The target is an HTH hxlR-type domain-containing protein from bacteria.

Target sequence: MELKPELCRVDDALGIIVGKWKPIILLILLQDGTKRFSELKRRVPGITQKMLTNQLRELEKEDIIIRKVYPEVPPKVEYSISEYGKSLEPILTAMHDWGTNHTMRKNKATAE

Starting nanobody, numbered sequentially along the chain: EVQLVESGGGLVQPGGSLTLSCAASGFTFKYNYMAWYRQAPGKKRELVAGIGVTGMPHYMDSVKGRFTISRDNAKNSVYLQMNSLRAEDTAVYYCATVNLLDLILVPDYEKYILWGQGTLVTVSS

All structures and binding effects described here are computed, and none is measured.

## Round 1: L101R

Binder L101, in CDR3, rests against target L27, I28 and Q31, and this edit replaces it with arginine. Assessed against the target, variant L101R shows a predicted loss in affinity, so the starting nanobody remains the working design. No reliable bound arrangement emerges, but a charged group probably suits this largely nonpolar helical patch poorly.

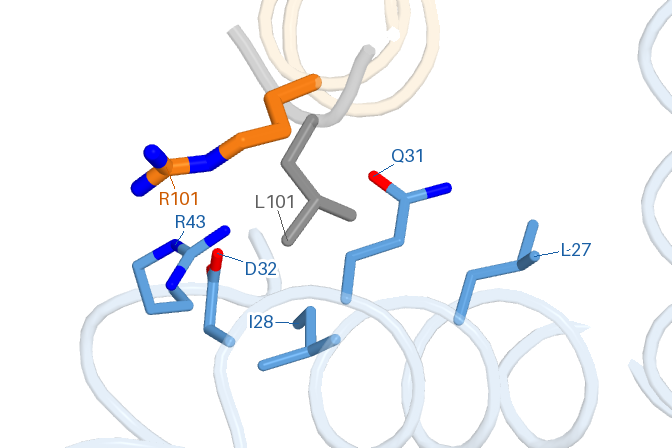
L101R near target L27, I28, Q31, D32 and R43, with the old side chain gray, the new one orange and target residues blue. Here and below, any dashes link polar atoms that lie close in one sampled model; only those that persist from model to model count as bonds in the text.

## Round 2: M56L

In CDR2, binder M56 lies against target D97, W98 and N101. M56L is expected to leave affinity about the same and is not carried forward. Leucine touches the same three residues, suggesting that another hydrophobic side chain of similar size can serve here.

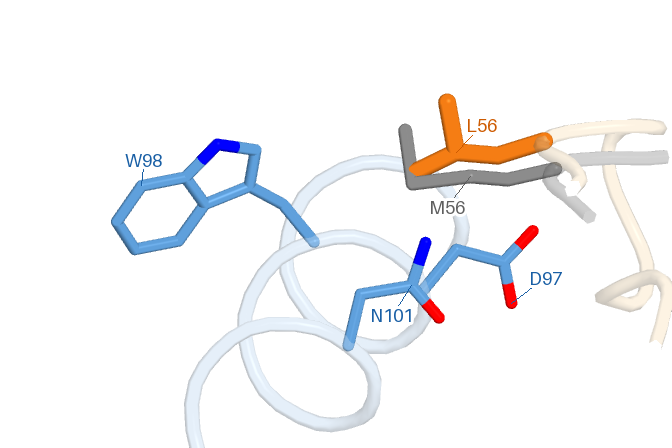
M56L beside target D97, W98 and N101.

## Round 3: L101S

Serine now replaces binder L101, the neighbour of target L27, I28 and Q31. The binder bearing L101S is predicted to hold the target less well than the working design and is set aside. Its placement is uncertain, though a small, polar serine would presumably give up leucine's nonpolar packing.

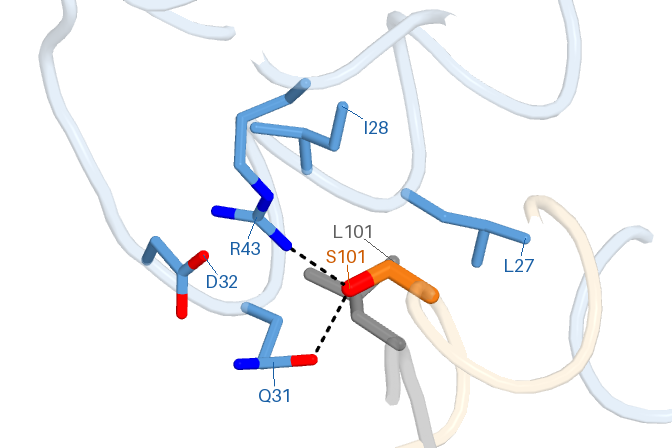
L101S near target L27, I28, Q31, D32 and R43.

## Round 4: M56D

Consider M56D, which puts aspartate where the binder's methionine meets target D97, W98 and N101. Relative to the working design, predicted affinity is lowered, and methionine stays. The new contacts cannot be assigned, but lost packing on W98 and repulsion from D97 are plausible causes.

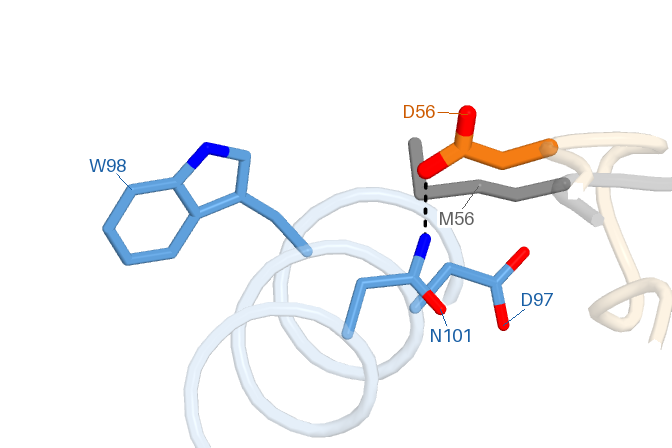
M56D beside target D97, W98 and N101.

## Round 5: V53R

Binder V53, in CDR2, touches target T93 while its backbone hydrogen-bonds to target D97. Variant V53R shows a computed loss in affinity and is dropped. The complex cannot be modelled with confidence. Despite the nearby acid, arginine may be too long to fit without disturbing that backbone bond.

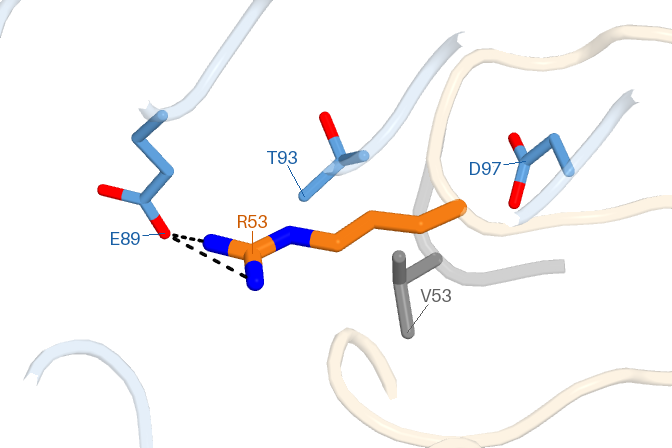
V53R near target E89, T93 and D97.

## Round 6: Y31D

In CDR1, binder Y31 leans on target Q31 and E89, hydrogen-bonding to E89 and to the backbone of target L30. Y31D is expected to lower affinity, so tyrosine is retained. Without a dependable structure the reason is conjectural, but aspartate removes the ring and would bring negative charge toward E89.

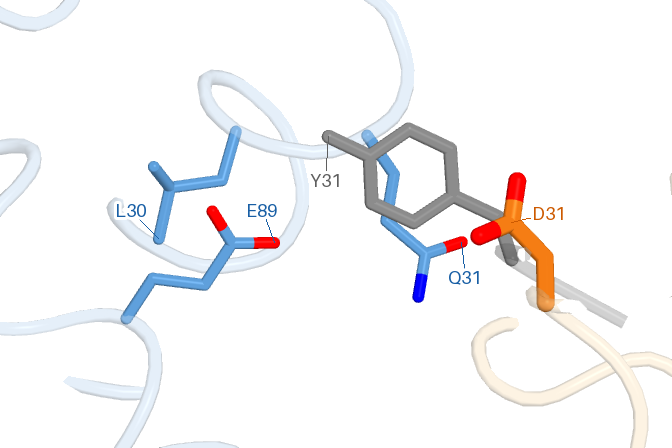
Y31D beside target L30, Q31 and E89.

## Round 7: L101H

Histidine takes the place of binder L101 against target L27, I28 and Q31. The binder bearing L101H is predicted to attach more weakly than the working design, which is kept. Its position on the target is unresolved, but a flat, polar ring probably substitutes poorly for a branched hydrocarbon.

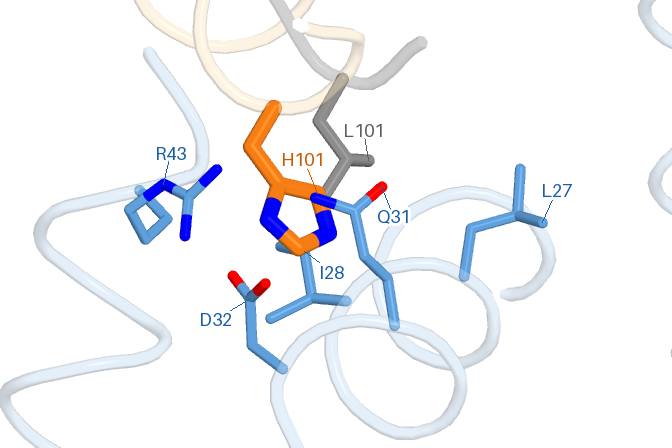
L101H laid onto the earlier design's pose, with target L27, I28, Q31, D32 and R43.

## Round 8: T54Y

Consider T54Y in CDR2, where the binder's threonine touches target T93, A94 and D97 and hydrogen-bonds to D97 through both side chain and backbone. Predicted affinity is greatly raised, and this variant becomes the working design.

Tyrosine gives up the side-chain hydrogen bond but keeps the other contacts and reaches target P90. Elsewhere, binder K30 gains a salt bridge with target E89, binder G55 a backbone hydrogen bond to D97, and binder M56 a contact with A94. The ring likely covers more of the helix and helps the surrounding residues settle against it.

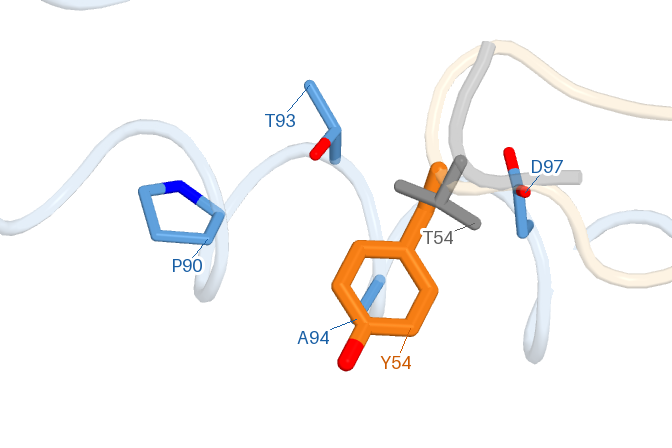
T54Y beside target P90, T93, A94 and D97.

## Round 9: I104L

Binder I104, in CDR3, sits against target H96. Variant I104L shows essentially no change in computed affinity and is not adopted. Leucine still touches H96, which gains a contact with binder L103 and a hydrogen bond with the backbone of binder L100, while binder Y33 meets target M104. These additions bring no evident benefit, and the two isomers appear interchangeable.

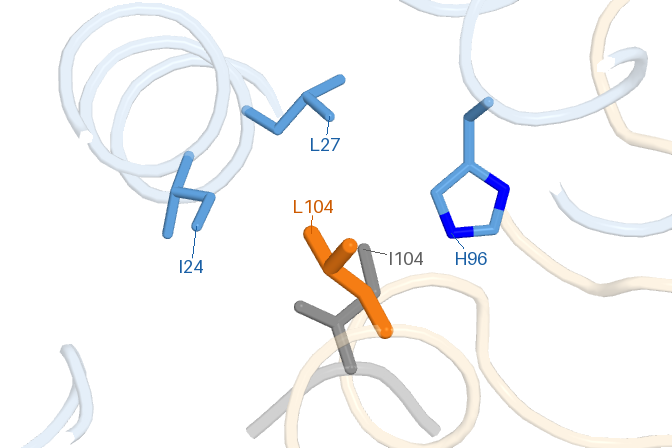
I104L near target I24, L27 and H96.

## Round 10: L105F

In the working design, binder L105 of CDR3 contacts target I28. L105F is expected to reduce affinity, and leucine stays. Phenylalanine touches target I24, I28, R43 and P45, so the contacts alone do not explain the loss. The rigid ring may be accommodated at some cost to the shape of CDR3.

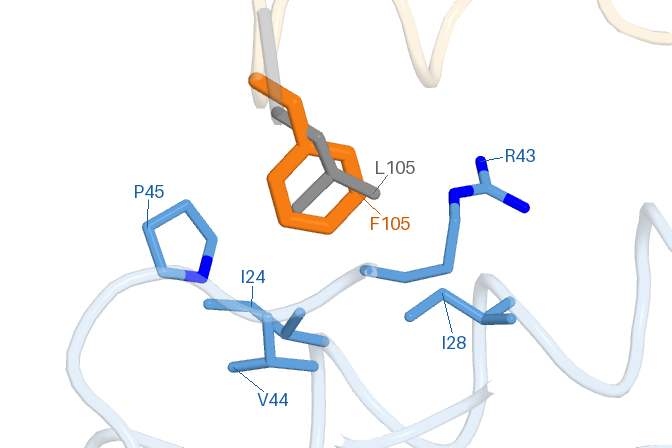
L105F among target I24, I28, R43, V44 and P45.

## Round 11: Y33E

Glutamate replaces binder Y33, a CDR1 residue with no consistent target contact. The binder bearing Y33E is predicted to hold the target better than the working design, and the edit is carried forward with T54Y.

E33 hydrogen-bonds to target H96, and binder H58 gains a hydrogen bond to target N101. These polar contacts apparently outweigh any repulsion between the new carboxylate and nearby target D97.

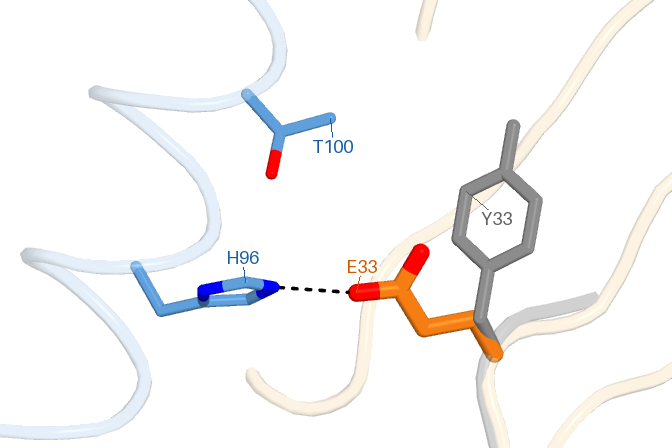
Y33E near target H96 and T100.

## Round 12: L105W

Consider L105W, which places tryptophan where the binder's leucine meets target I28. Relative to the working design, modelled affinity is lowered, and the edit is discarded. Tryptophan leaves I28 for target I24, V44 and P45, while binder I104 picks up I24. As with phenylalanine, an aromatic ring reaches the target's loop without benefit, suggesting that the smaller leucine fits better.

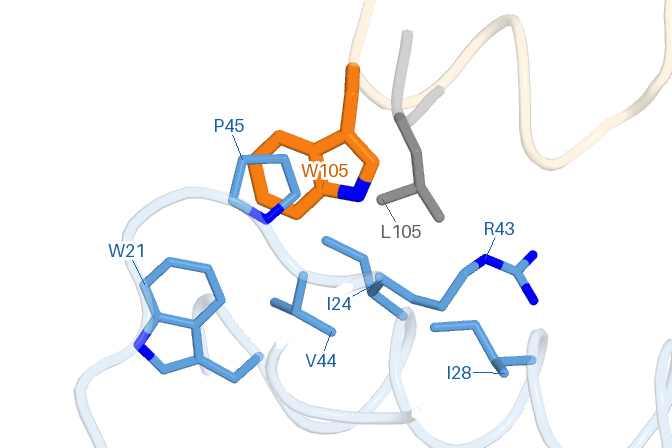
L105W among target W21, I24, I28, R43, V44 and P45.

## Round 13: Y31W

Binder Y31 still lies against target Q31 and E89, with hydrogen bonds to E89 and the target's L30 backbone. Variant Y31W shows a predicted gain in affinity, and the edit joins T54Y and Y33E in the working design. Tryptophan loses those hydrogen bonds but spreads across target L30, Q31, E89 and T93. Broad aromatic packing seems to matter more here than the tyrosine hydroxyl.

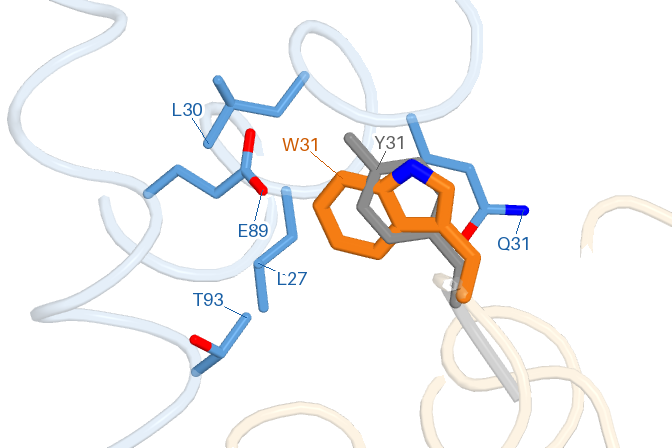
Y31W beside target L27, L30, Q31, E89 and T93.

## Round 14: L101H

L101H is applied to the updated working design, where binder L101 still contacts target L27, I28 and Q31. The edit is expected to lower affinity sharply and is not kept. No trustworthy complex results, and the gains in CDR1 and CDR2 apparently cannot make up for losing leucine's packing.

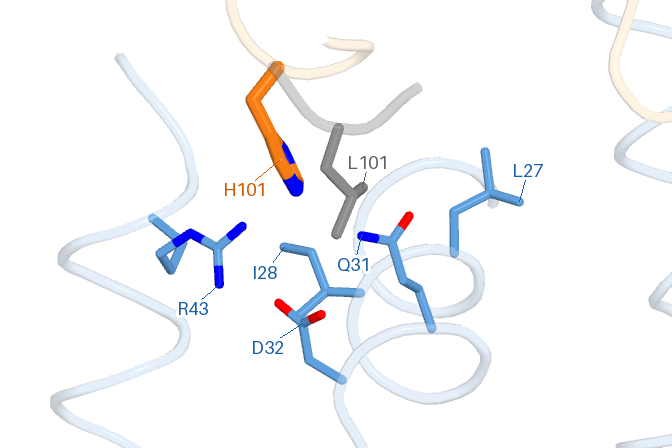
L101H overlaid on the earlier design's pose, near target L27, I28, Q31, D32 and R43.

## Round 15: G52N

Asparagine replaces binder G52, a CDR2 residue that only grazes target D97. The binder bearing G52N is predicted to bind far more weakly than the working design, so glycine remains. The variant's contacts are uncertain. A side chain here may crowd the loop's approach to D97, or the backbone may need a conformation that glycine adopts more easily.

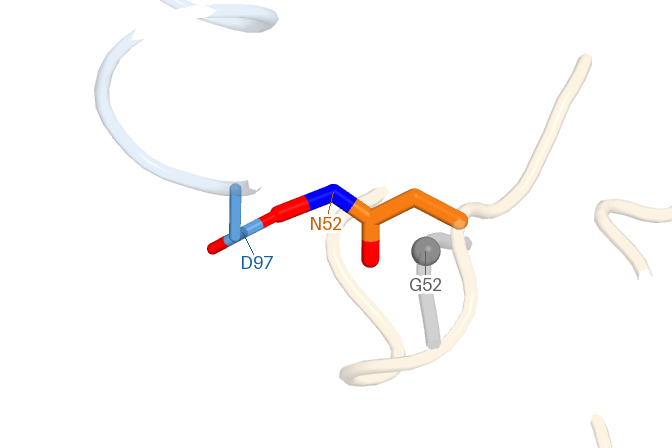
G52N beside target D97.

## Round 16: W31N

Consider W31N, which exchanges the binder's indole, lying across target L30, Q31, E89 and T93, for a small amide. Predicted affinity falls far below that of the working design, which is unchanged. The variant cannot be placed reliably, but asparagine is probably too small to span these residues.

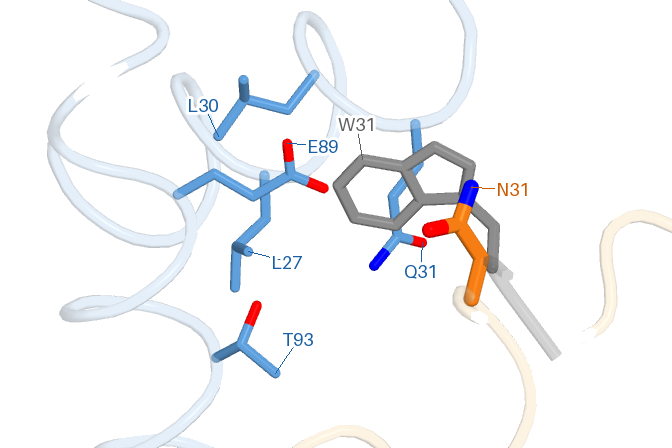
W31N near target L27, L30, Q31, E89 and T93.

## Round 17: W31S

Serine is substituted for binder W31 at its contact with target L30, Q31, E89 and T93. Variant W31S shows a large computed loss in affinity, and tryptophan is retained. The bound geometry is again unclear. Together with aspartate and asparagine, serine suggests that a small hydrogen-bonding group cannot stand in for an aromatic surface here.

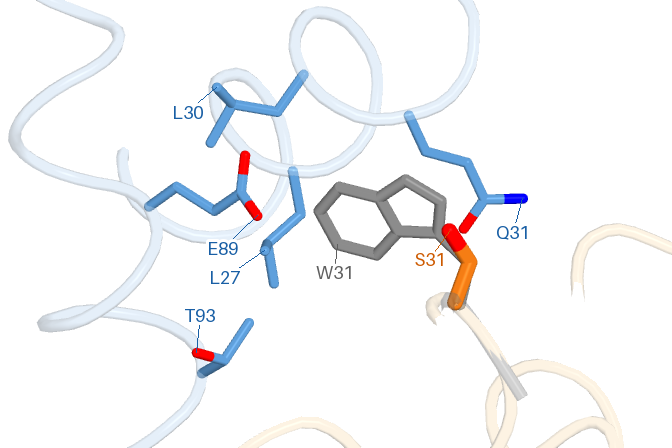
W31S laid onto the earlier design's pose, with target L27, L30, Q31, E89 and T93.

## The resulting design

The best design overall carries Y31W, Y33E and T54Y. Its predicted affinity is far above that of the starting nanobody, and its interface is modelled with confidence.

Final sequence: EVQLVESGGGLVQPGGSLTLSCAASGFTFKWNEMAWYRQAPGKKRELVAGIGVYGMPHYMDSVKGRFTISRDNAKNSVYLQMNSLRAEDTAVYYCATVNLLDLILVPDYEKYILWGQGTLVTVSS

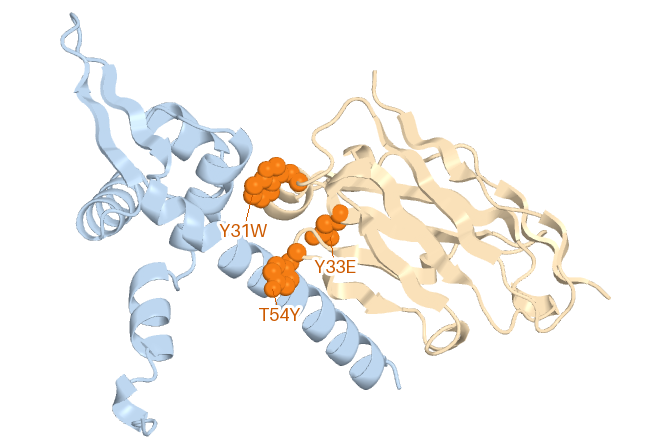
The whole final complex, with the target pale blue, the binder pale orange and the side chains that differ from the start as orange spheres.

The predictions favor a binder that lays large aromatic side chains on the target's helices: tyrosine at binder position 54, over target P90, T93, A94 and D97, and tryptophan at position 31, between target L30 and E89. They also favor glutamate at binder position 33, within hydrogen-bonding reach of target H96. CDR2 grips target D97 through backbone hydrogen bonds and, among the residues compared, does best with glycine at 52, valine at 53 and methionine or leucine at 56. In CDR3 the preference is aliphatic, with leucine at 101 and 105 against target I28, and isoleucine or leucine at 104 against target H96.

The same predictions argue against small polar residues at binder position 31, polar or charged ones at 101, aspartate at 56, and the added bulk of asparagine at 52, arginine at 53 or an aromatic ring at 105.